# A nanobody on the helical face of YgiN from *Weissella soli*

## The glutamate and its neighbors

The most distinctive residue of this site is a glutamate, exposed on a helix near the target's C-terminal end, where the second loop of a nanobody gathers around it. The target is the quinol monooxygenase YgiN from *Weissella soli*, and the binder is a single-domain antibody (VHH). Both the structures and the binding outcomes below are computed estimates, and none has been measured in a laboratory.

Target sequence: MSSIMYLIETTVKEENKAAALELIDRLVESTKKEAGAVDYHWSINGDKINIIEHYADNVATKLHLDGFAVNFGEDFSNLFDVHSCTVYGDPNAEVKEILDGFGAVYMTTVNGFVNSK

Starting nanobody sequence: QVQLVESGGGLVQAGGSLRLSCAASESLLNFRYTGWFRQAPGPEREFVATISRSGRITYYRNSVKGRFTISRDNAKNTVYLQMNNMKPEDTAVYYCAAPRRPLFLSEKDFDYWGQGTQVTVSS

Residues are numbered sequentially along each chain as shown, not by an antibody scheme. The glutamate is the target's E97. It belongs to a largely helical surface that mixes acidic residues (D66, E74, E94, D100) with greasy ones (F68, A69, V70, F76, I98, F102).

In the starting model, the binder's CDR2 handles the acidic side. S52 and S54 hydrogen-bond to E97, R56 forms a salt bridge with it, I57 packs against E94, E97 and I98, and Y59 reaches D66. CDR3 covers the greasy side: F104 sits among F68, F76 and F102, L105 rests on A69 and V70, and K108 and D109 both hydrogen-bond to S77. From CDR1, R32 lies against D100.

## CDR2 at D66, CDR3 at S77 and the phenylalanines

Round 1 combines two CDR2 mutations, R53E and Y59N. Together they are expected to hurt badly, and the starting design remains the current lead. R53 has only a marginal contact with the target's E97, whereas Y59 hydrogen-bonds to D66 and packs on D66, A69 and V70. With both changes in place, the model finds no reliable placement for the binder. E53 brings negative charge toward an acidic patch and N59 gives up an aromatic ring, so either could plausibly contribute; the round cannot separate them.

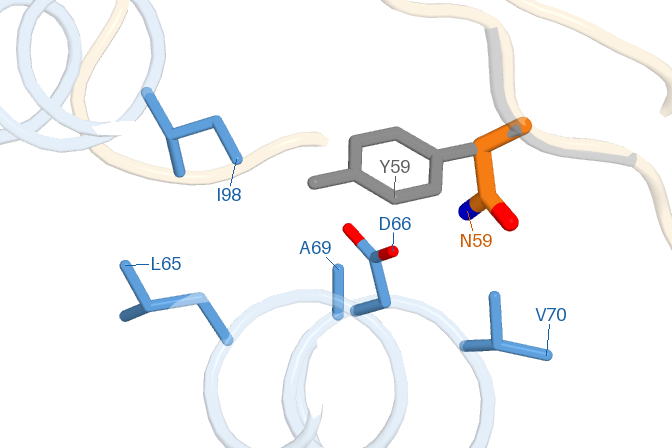
Close-up of Y59N laid onto the earlier design's pose, with the old side chain gray, the new one orange and the target's L65, D66, A69, V70 and I98 blue. Each close-up shows one of several predicted models, with close polar atoms joined by dashes; the text counts only contacts that most of the models share.

Round 2 makes one CDR3 mutation, K108F. The result is a large predicted loss, so K108 stays. In the current lead, the K108 side chain hydrogen-bonds to the backbone of the target's S77 and also packs on that residue. The variant yields no dependable complex. A likely reason is polarity: phenylalanine has no side-chain group that could replace the lysine's hydrogen bond.

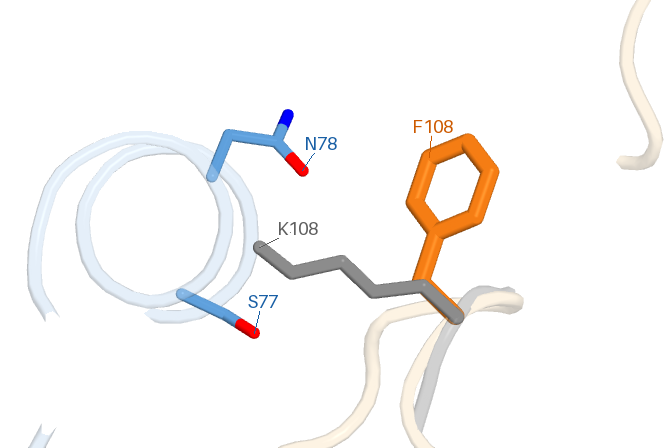
Close-up of K108F laid onto the earlier design's pose, with the target's S77 and N78.

Round 3 tests F104I, also in CDR3. It is predicted to destabilize the complex severely, and F104 is retained. This phenylalanine packs on the target's F68, G73, F76, S77 and F102, while its backbone pairs with that of E74. Once isoleucine replaces it, the predicted pose is no longer trustworthy. Isoleucine is still greasy, so hydrophobicity alone seems not to be enough; the smaller, non-aromatic side chain probably fills this phenylalanine-rich area less well.

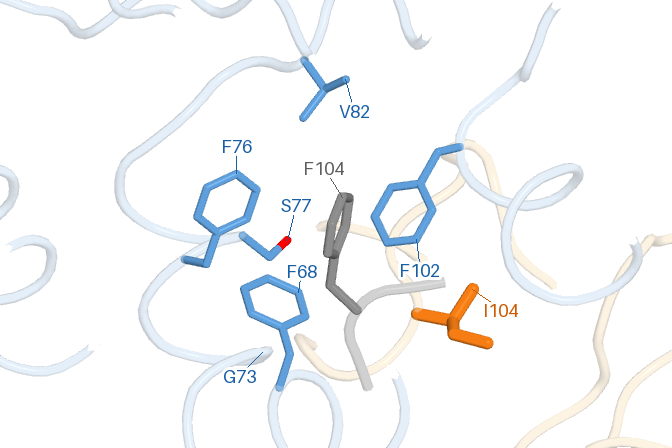
Close-up of F104I, with the target's F68, G73, F76, S77, V82 and F102.

## CDR1 at I98, CDR3 at G101, CDR2 at E97

Round 4 pairs Y33W in CDR1 with P102G in CDR3. The pair is predicted to bind more tightly, and both mutations carry forward into a new current lead. Position 33 touches the target's E97 and I98 only lightly before and after. At position 102, proline's packing on G101 and F102 shrinks to a slight contact with G101.

The larger changes are next door. The binder's L103 now packs on S77 and F102, and R32 gains a salt bridge with D100, while F104 gives up F68, G73 and its backbone bond with E74. Perhaps the smaller glycine leaves room for L103 to move in, but the gain belongs to the pair, not to either mutation alone.

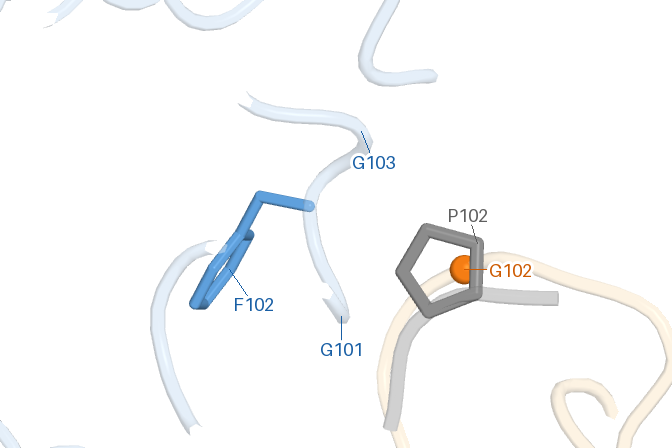
Close-up of P102G, with the target's G101, F102 and G103.

Round 5 introduces S52R in CDR2. It is expected to hurt a great deal, and S52 remains. The serine hydrogen-bonds to the target's E97 and packs on it. Arginine's positive charge might look suited to a glutamate, yet no convincing pose survives the change. Size is the likelier issue: a long side chain now has to fit where a very small one sat against E97.

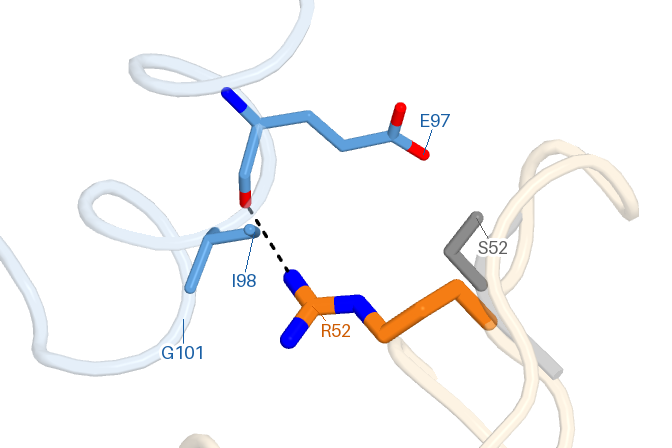
Close-up of S52R, with the target's E97, I98 and G101.

## Position 105 over A69

Round 6 changes one CDR3 residue, L105Y. This is a predicted gain, and Y105 joins W33 and G102 in the current lead. The leucine packs on the target's A69 alone, whereas the tyrosine spreads across F68, A69, G73 and F102. Elsewhere, W33 now packs on I98 and I57 reaches K62, while Y59 lets go of V70. A larger, aromatic side chain among the target's phenylalanines is a reasonable explanation for the improvement.

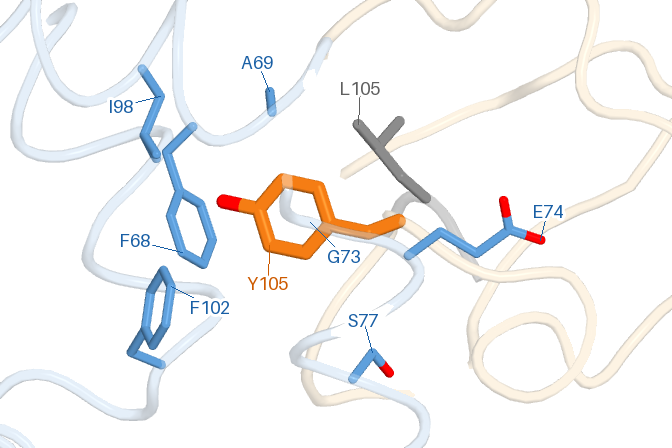
Close-up of L105Y, with the target's F68, A69, G73, E74, S77, I98 and F102.

## The end of CDR3 at S77

Round 7 mutates the CDR3 aspartate, D109A. It is predicted to weaken binding sharply, so the aspartate stays. D109 hydrogen-bonds to the target's S77; A109 has no lasting contact with the target at all. Other contacts slip too: W33 from I98, I57 from K62 and L103 from F76. Alanine's side chain cannot form hydrogen bonds, which probably accounts for part of the loss.

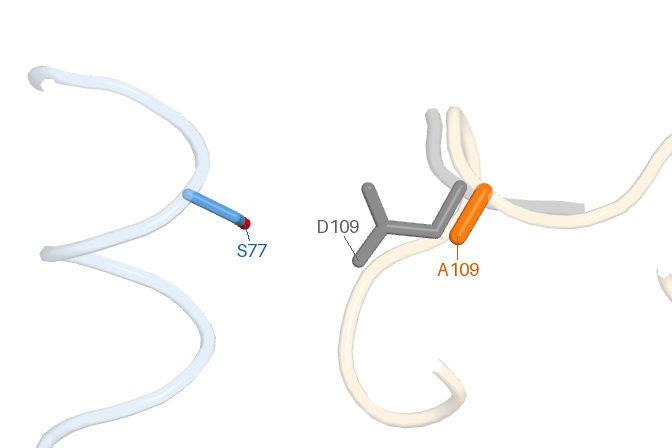
Close-up of D109A, with the target's S77.

Round 8 tries D109E at the same position. This too is a predicted loss, though less severe than the alanine's, and D109 is kept. The glutamate preserves both the negative charge and the hydrogen bond to the target's S77. L103 adds G101 and F104 adds A69, but W33, I57 and L103 lose the same contacts as in the previous round. The longer side chain may suit this spot less well, even with its bond intact.

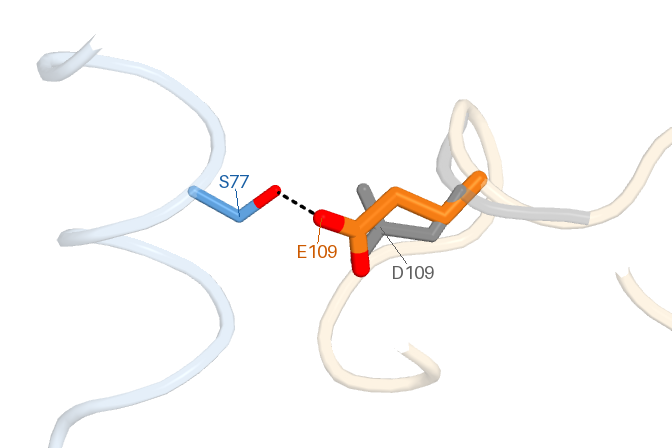
Close-up of D109E, with the target's S77.

Round 9 joins R53K in CDR2 to Y105W in CDR3. The combination is predicted to bind much more weakly, and neither mutation is adopted. Lysine keeps the positive charge and the same faint touch on the target's E97. Tryptophan still packs on F68, A69, G73 and F102, just as the tyrosine does. What disappears is W33's packing on I98 and I57's on K62. Those contacts do not explain so large a drop, and the round cannot say which mutation is responsible.

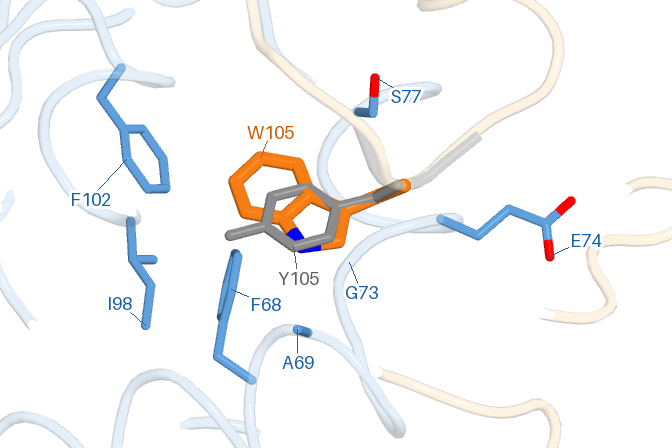
Close-up of Y105W, with the target's F68, A69, G73, E74, S77, I98 and F102.

Round 10 brings together G102Y and D109K, both in CDR3. The expected effect is strongly unfavorable, and G102 and D109 remain. On paper the variant looks busy: Y102 packs on the target's G101, F102 and G103, K109 forms a salt bridge with D81 and hydrogen-bonds to the backbone of F80, and R61 forms a salt bridge with E74. Yet the aspartate's bond to S77 is gone, along with the contacts of W33 to I98, I57 to K62 and L103 to F76. The reversed charge at 109 may contribute, but the bulkier residue at 102 arrives with it, so the blame stays shared.

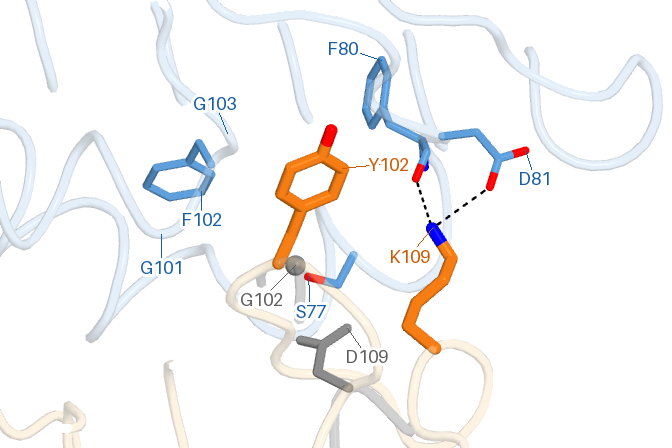
Close-up of G102Y and D109K, with the target's S77, F80, D81, G101, F102 and G103.

## CDR2 along the helix, CDR3 beside A69

Round 11 couples I57W with Y59F, both in CDR2. The pair is expected to do serious harm, and the current lead is unchanged. I57 packs on the target's K62, E94, E97 and I98; Y59 hydrogen-bonds to D66 and packs on D66 and A69. With both replaced, the model cannot place the binder with any certainty. Phenylalanine lacks the tyrosine's hydroxyl, so the link to D66 would be lost, while tryptophan is much bulkier than isoleucine. Either change could matter, and the data do not divide the effect.

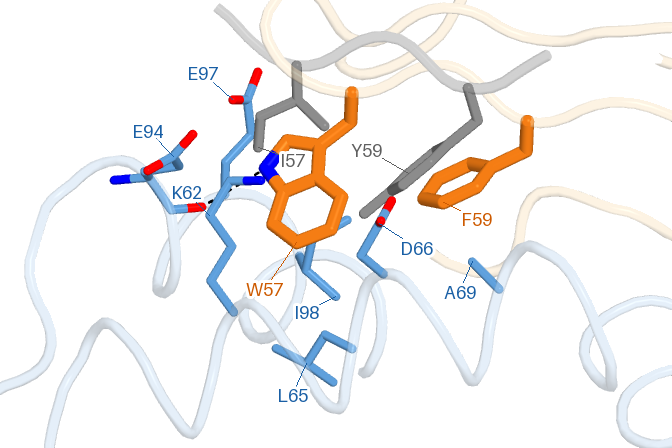
Close-up of I57W and Y59F, with the target's K62, L65, D66, A69, E94, E97 and I98.

Round 12 mixes S52T in CDR2 with Y105T in CDR3. A large predicted loss follows, and both original residues stay. T52 still packs on the target's E97 but no longer hydrogen-bonds to it. T105 trades the tyrosine's packing on F68, A69, G73 and F102 for a hydrogen bond to the backbone of A69. S54 also loses its backbone hydrogen bond to E97. The loss of a broad aromatic surface at 105 probably matters, though the change at 52 cannot be excluded.

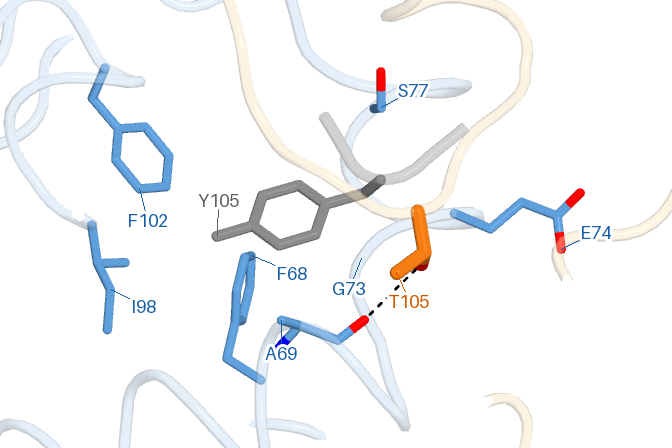
Close-up of Y105T, with the target's F68, A69, G73, E74, S77, I98 and F102.

## R101, N30 and R56 around the contacts

Round 13 reverses a charge in CDR3, R101D. It is predicted to strengthen binding, and D101 enters the current lead. Neither the arginine nor the aspartate has a steady contact with the target, and no neighboring contact is seen to change. The modelled interface therefore offers no explanation for the gain.

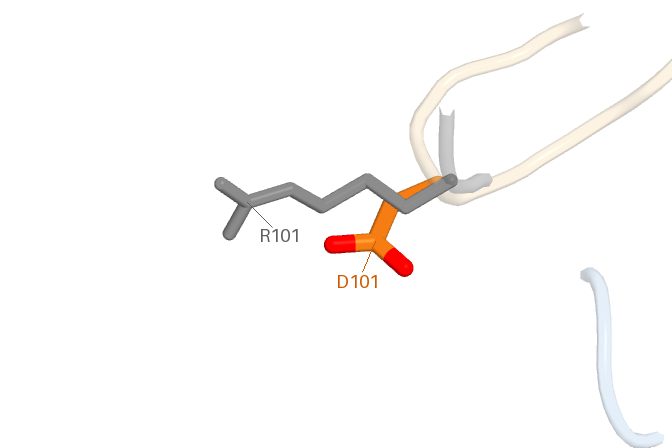
Close-up of R101D, where no target residue is close enough to be drawn.

Round 14 turns to CDR1 with N30S. Predicted binding is essentially unchanged, and N30 is kept. Neither residue holds on to the target. The binder's R32 does pick up a salt bridge with D100, but this brings no visible benefit, perhaps because a charge pair at an exposed surface is often worth little.

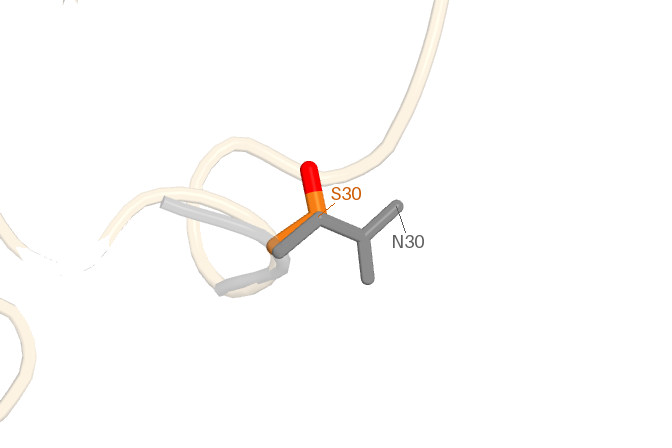
Close-up of N30S, where no target residue is close enough to be drawn.

Round 15 replaces a charged CDR2 residue, R56V. The predicted effect is close to neutral, so the arginine stays. Its salt bridge with the target's E97 gives way to valine packing on E94. Meanwhile, the backbone of R53 forms a hydrogen bond to E97 and R32 pairs with D100. These new contacts may offset the lost charge pair.

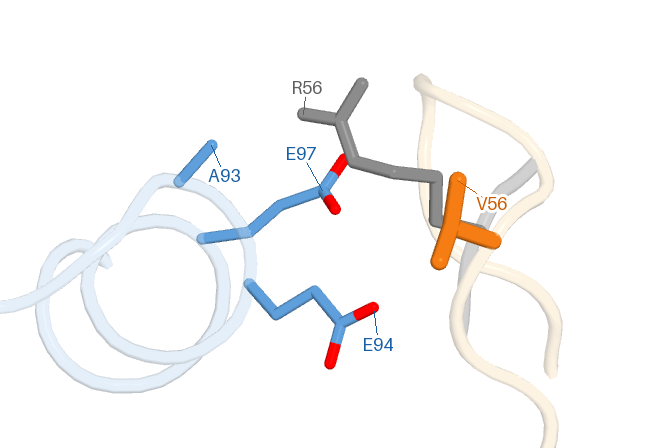
Close-up of R56V, with the target's A93, E94 and E97.

## I98, E97 and the base of CDR3

Round 16 revisits CDR1 with W33L. It is predicted to destabilize the complex strongly, and the tryptophan is retained. W33 packs on the target's I98; with leucine there, no believable pose remains. Leucine is hydrophobic too, so the smaller size and missing aromatic ring are the probable problem.

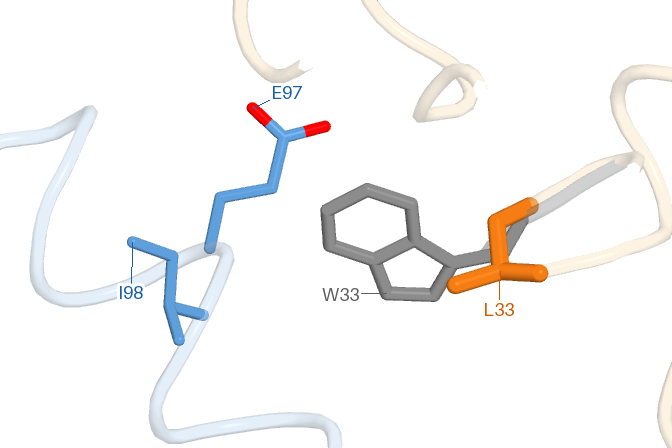
Close-up of W33L, with the target's E97 and I98.

Round 17 returns to position 56 with R56S. Once more there is no meaningful predicted change, and R56 remains. Serine swaps the salt bridge with the target's E97 for a hydrogen bond to the same residue. Like the valine result, this suggests that a full positive charge at 56 is not essential.

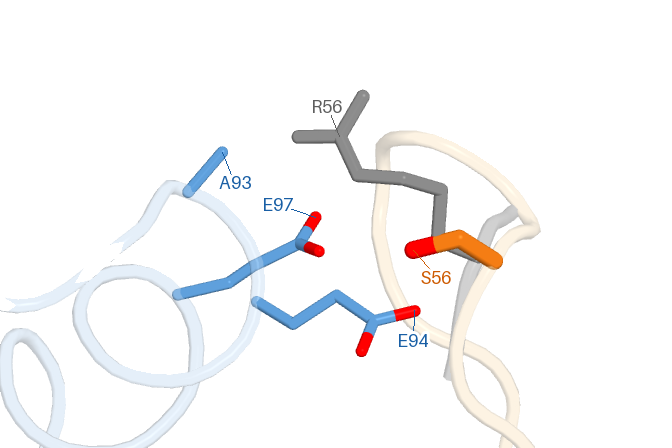
Close-up of R56S, with the target's A93, E94 and E97.

Round 18 alters an aromatic residue near the base of CDR3, F110Y. It is a predicted gain, and Y110 is carried forward. The mutation adds a hydroxyl group, but neither version has a steady contact with the target and no other contact is seen to shift. The cause remains open.

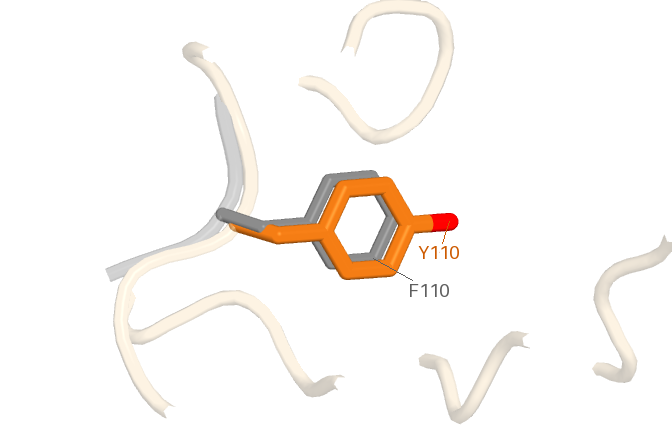
Close-up of F110Y, where no target residue is close enough to be drawn.

## The final complex

The overall best design carries Y33W, R101D, P102G, L105Y and F110Y, and it is predicted to bind far more tightly than the starting nanobody.

Final nanobody sequence: QVQLVESGGGLVQAGGSLRLSCAASESLLNFRWTGWFRQAPGPEREFVATISRSGRITYYRNSVKGRFTISRDNAKNTVYLQMNNMKPEDTAVYYCAAPRDGLFYSEKDYDYWGQGTQVTVSS

In its model, S52 and S54 hold the target's E97, I57 packs along K62, E94, E97 and I98, and Y59 keeps D66. W33 covers I98. L103 now packs on F76, S77 and F102, Y105 spans F68, A69, G73 and F102, and K108 and D109 still hydrogen-bond to S77.

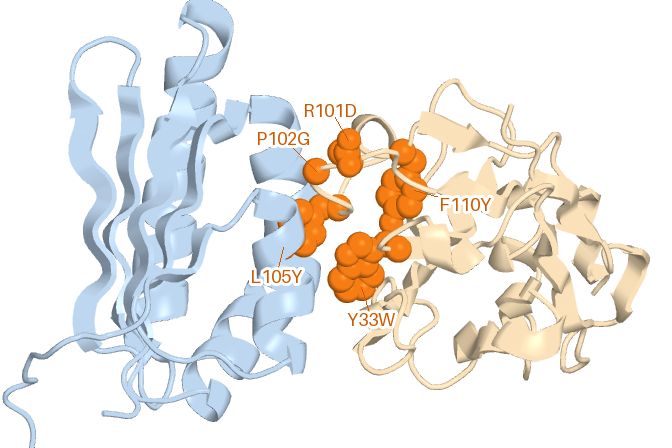
The whole final complex, with the target pale blue, the binder pale orange, and the side chains that differ from the start shown as orange spheres.

## What this target wants from a binder

Around E97, the predictions favor small, polar residues in CDR2. Serine at 52 outperforms arginine, and threonine fails in company with another mutation. S54 also bonds to E97 but is never varied. Position 56 is tolerant: arginine, valine and serine come out about equal, so its salt bridge is not worth protecting at any cost. Isoleucine at 57 and tyrosine at 59 look worth keeping, though their replacements are only ever tested in pairs.

The greasy surface calls for well-sized aromatics. F104 is preferred to isoleucine, and tyrosine at 105 improves on leucine. Tryptophan and threonine at 105 fare badly, but each arrives with a second mutation. At 33, tryptophan clearly beats leucine beside I98; its advantage over the original tyrosine is less certain, because it comes together with glycine at 102. That glycine is also favored only as part of a pair.

S77 wants precise polar partners. K108 should not become phenylalanine, and D109 is the best residue tried at its position: alanine drops the hydrogen bond, glutamate keeps it and still loses ground, and lysine fails alongside G102Y.

The main things to avoid are bulk against E97, the loss of polar groups at S77, and the assumption that more contacts mean tighter binding. Round 10 gains several and is still predicted to be much weaker, while aspartate at 101 and tyrosine at 110 are favored without touching the target, for reasons the models do not show.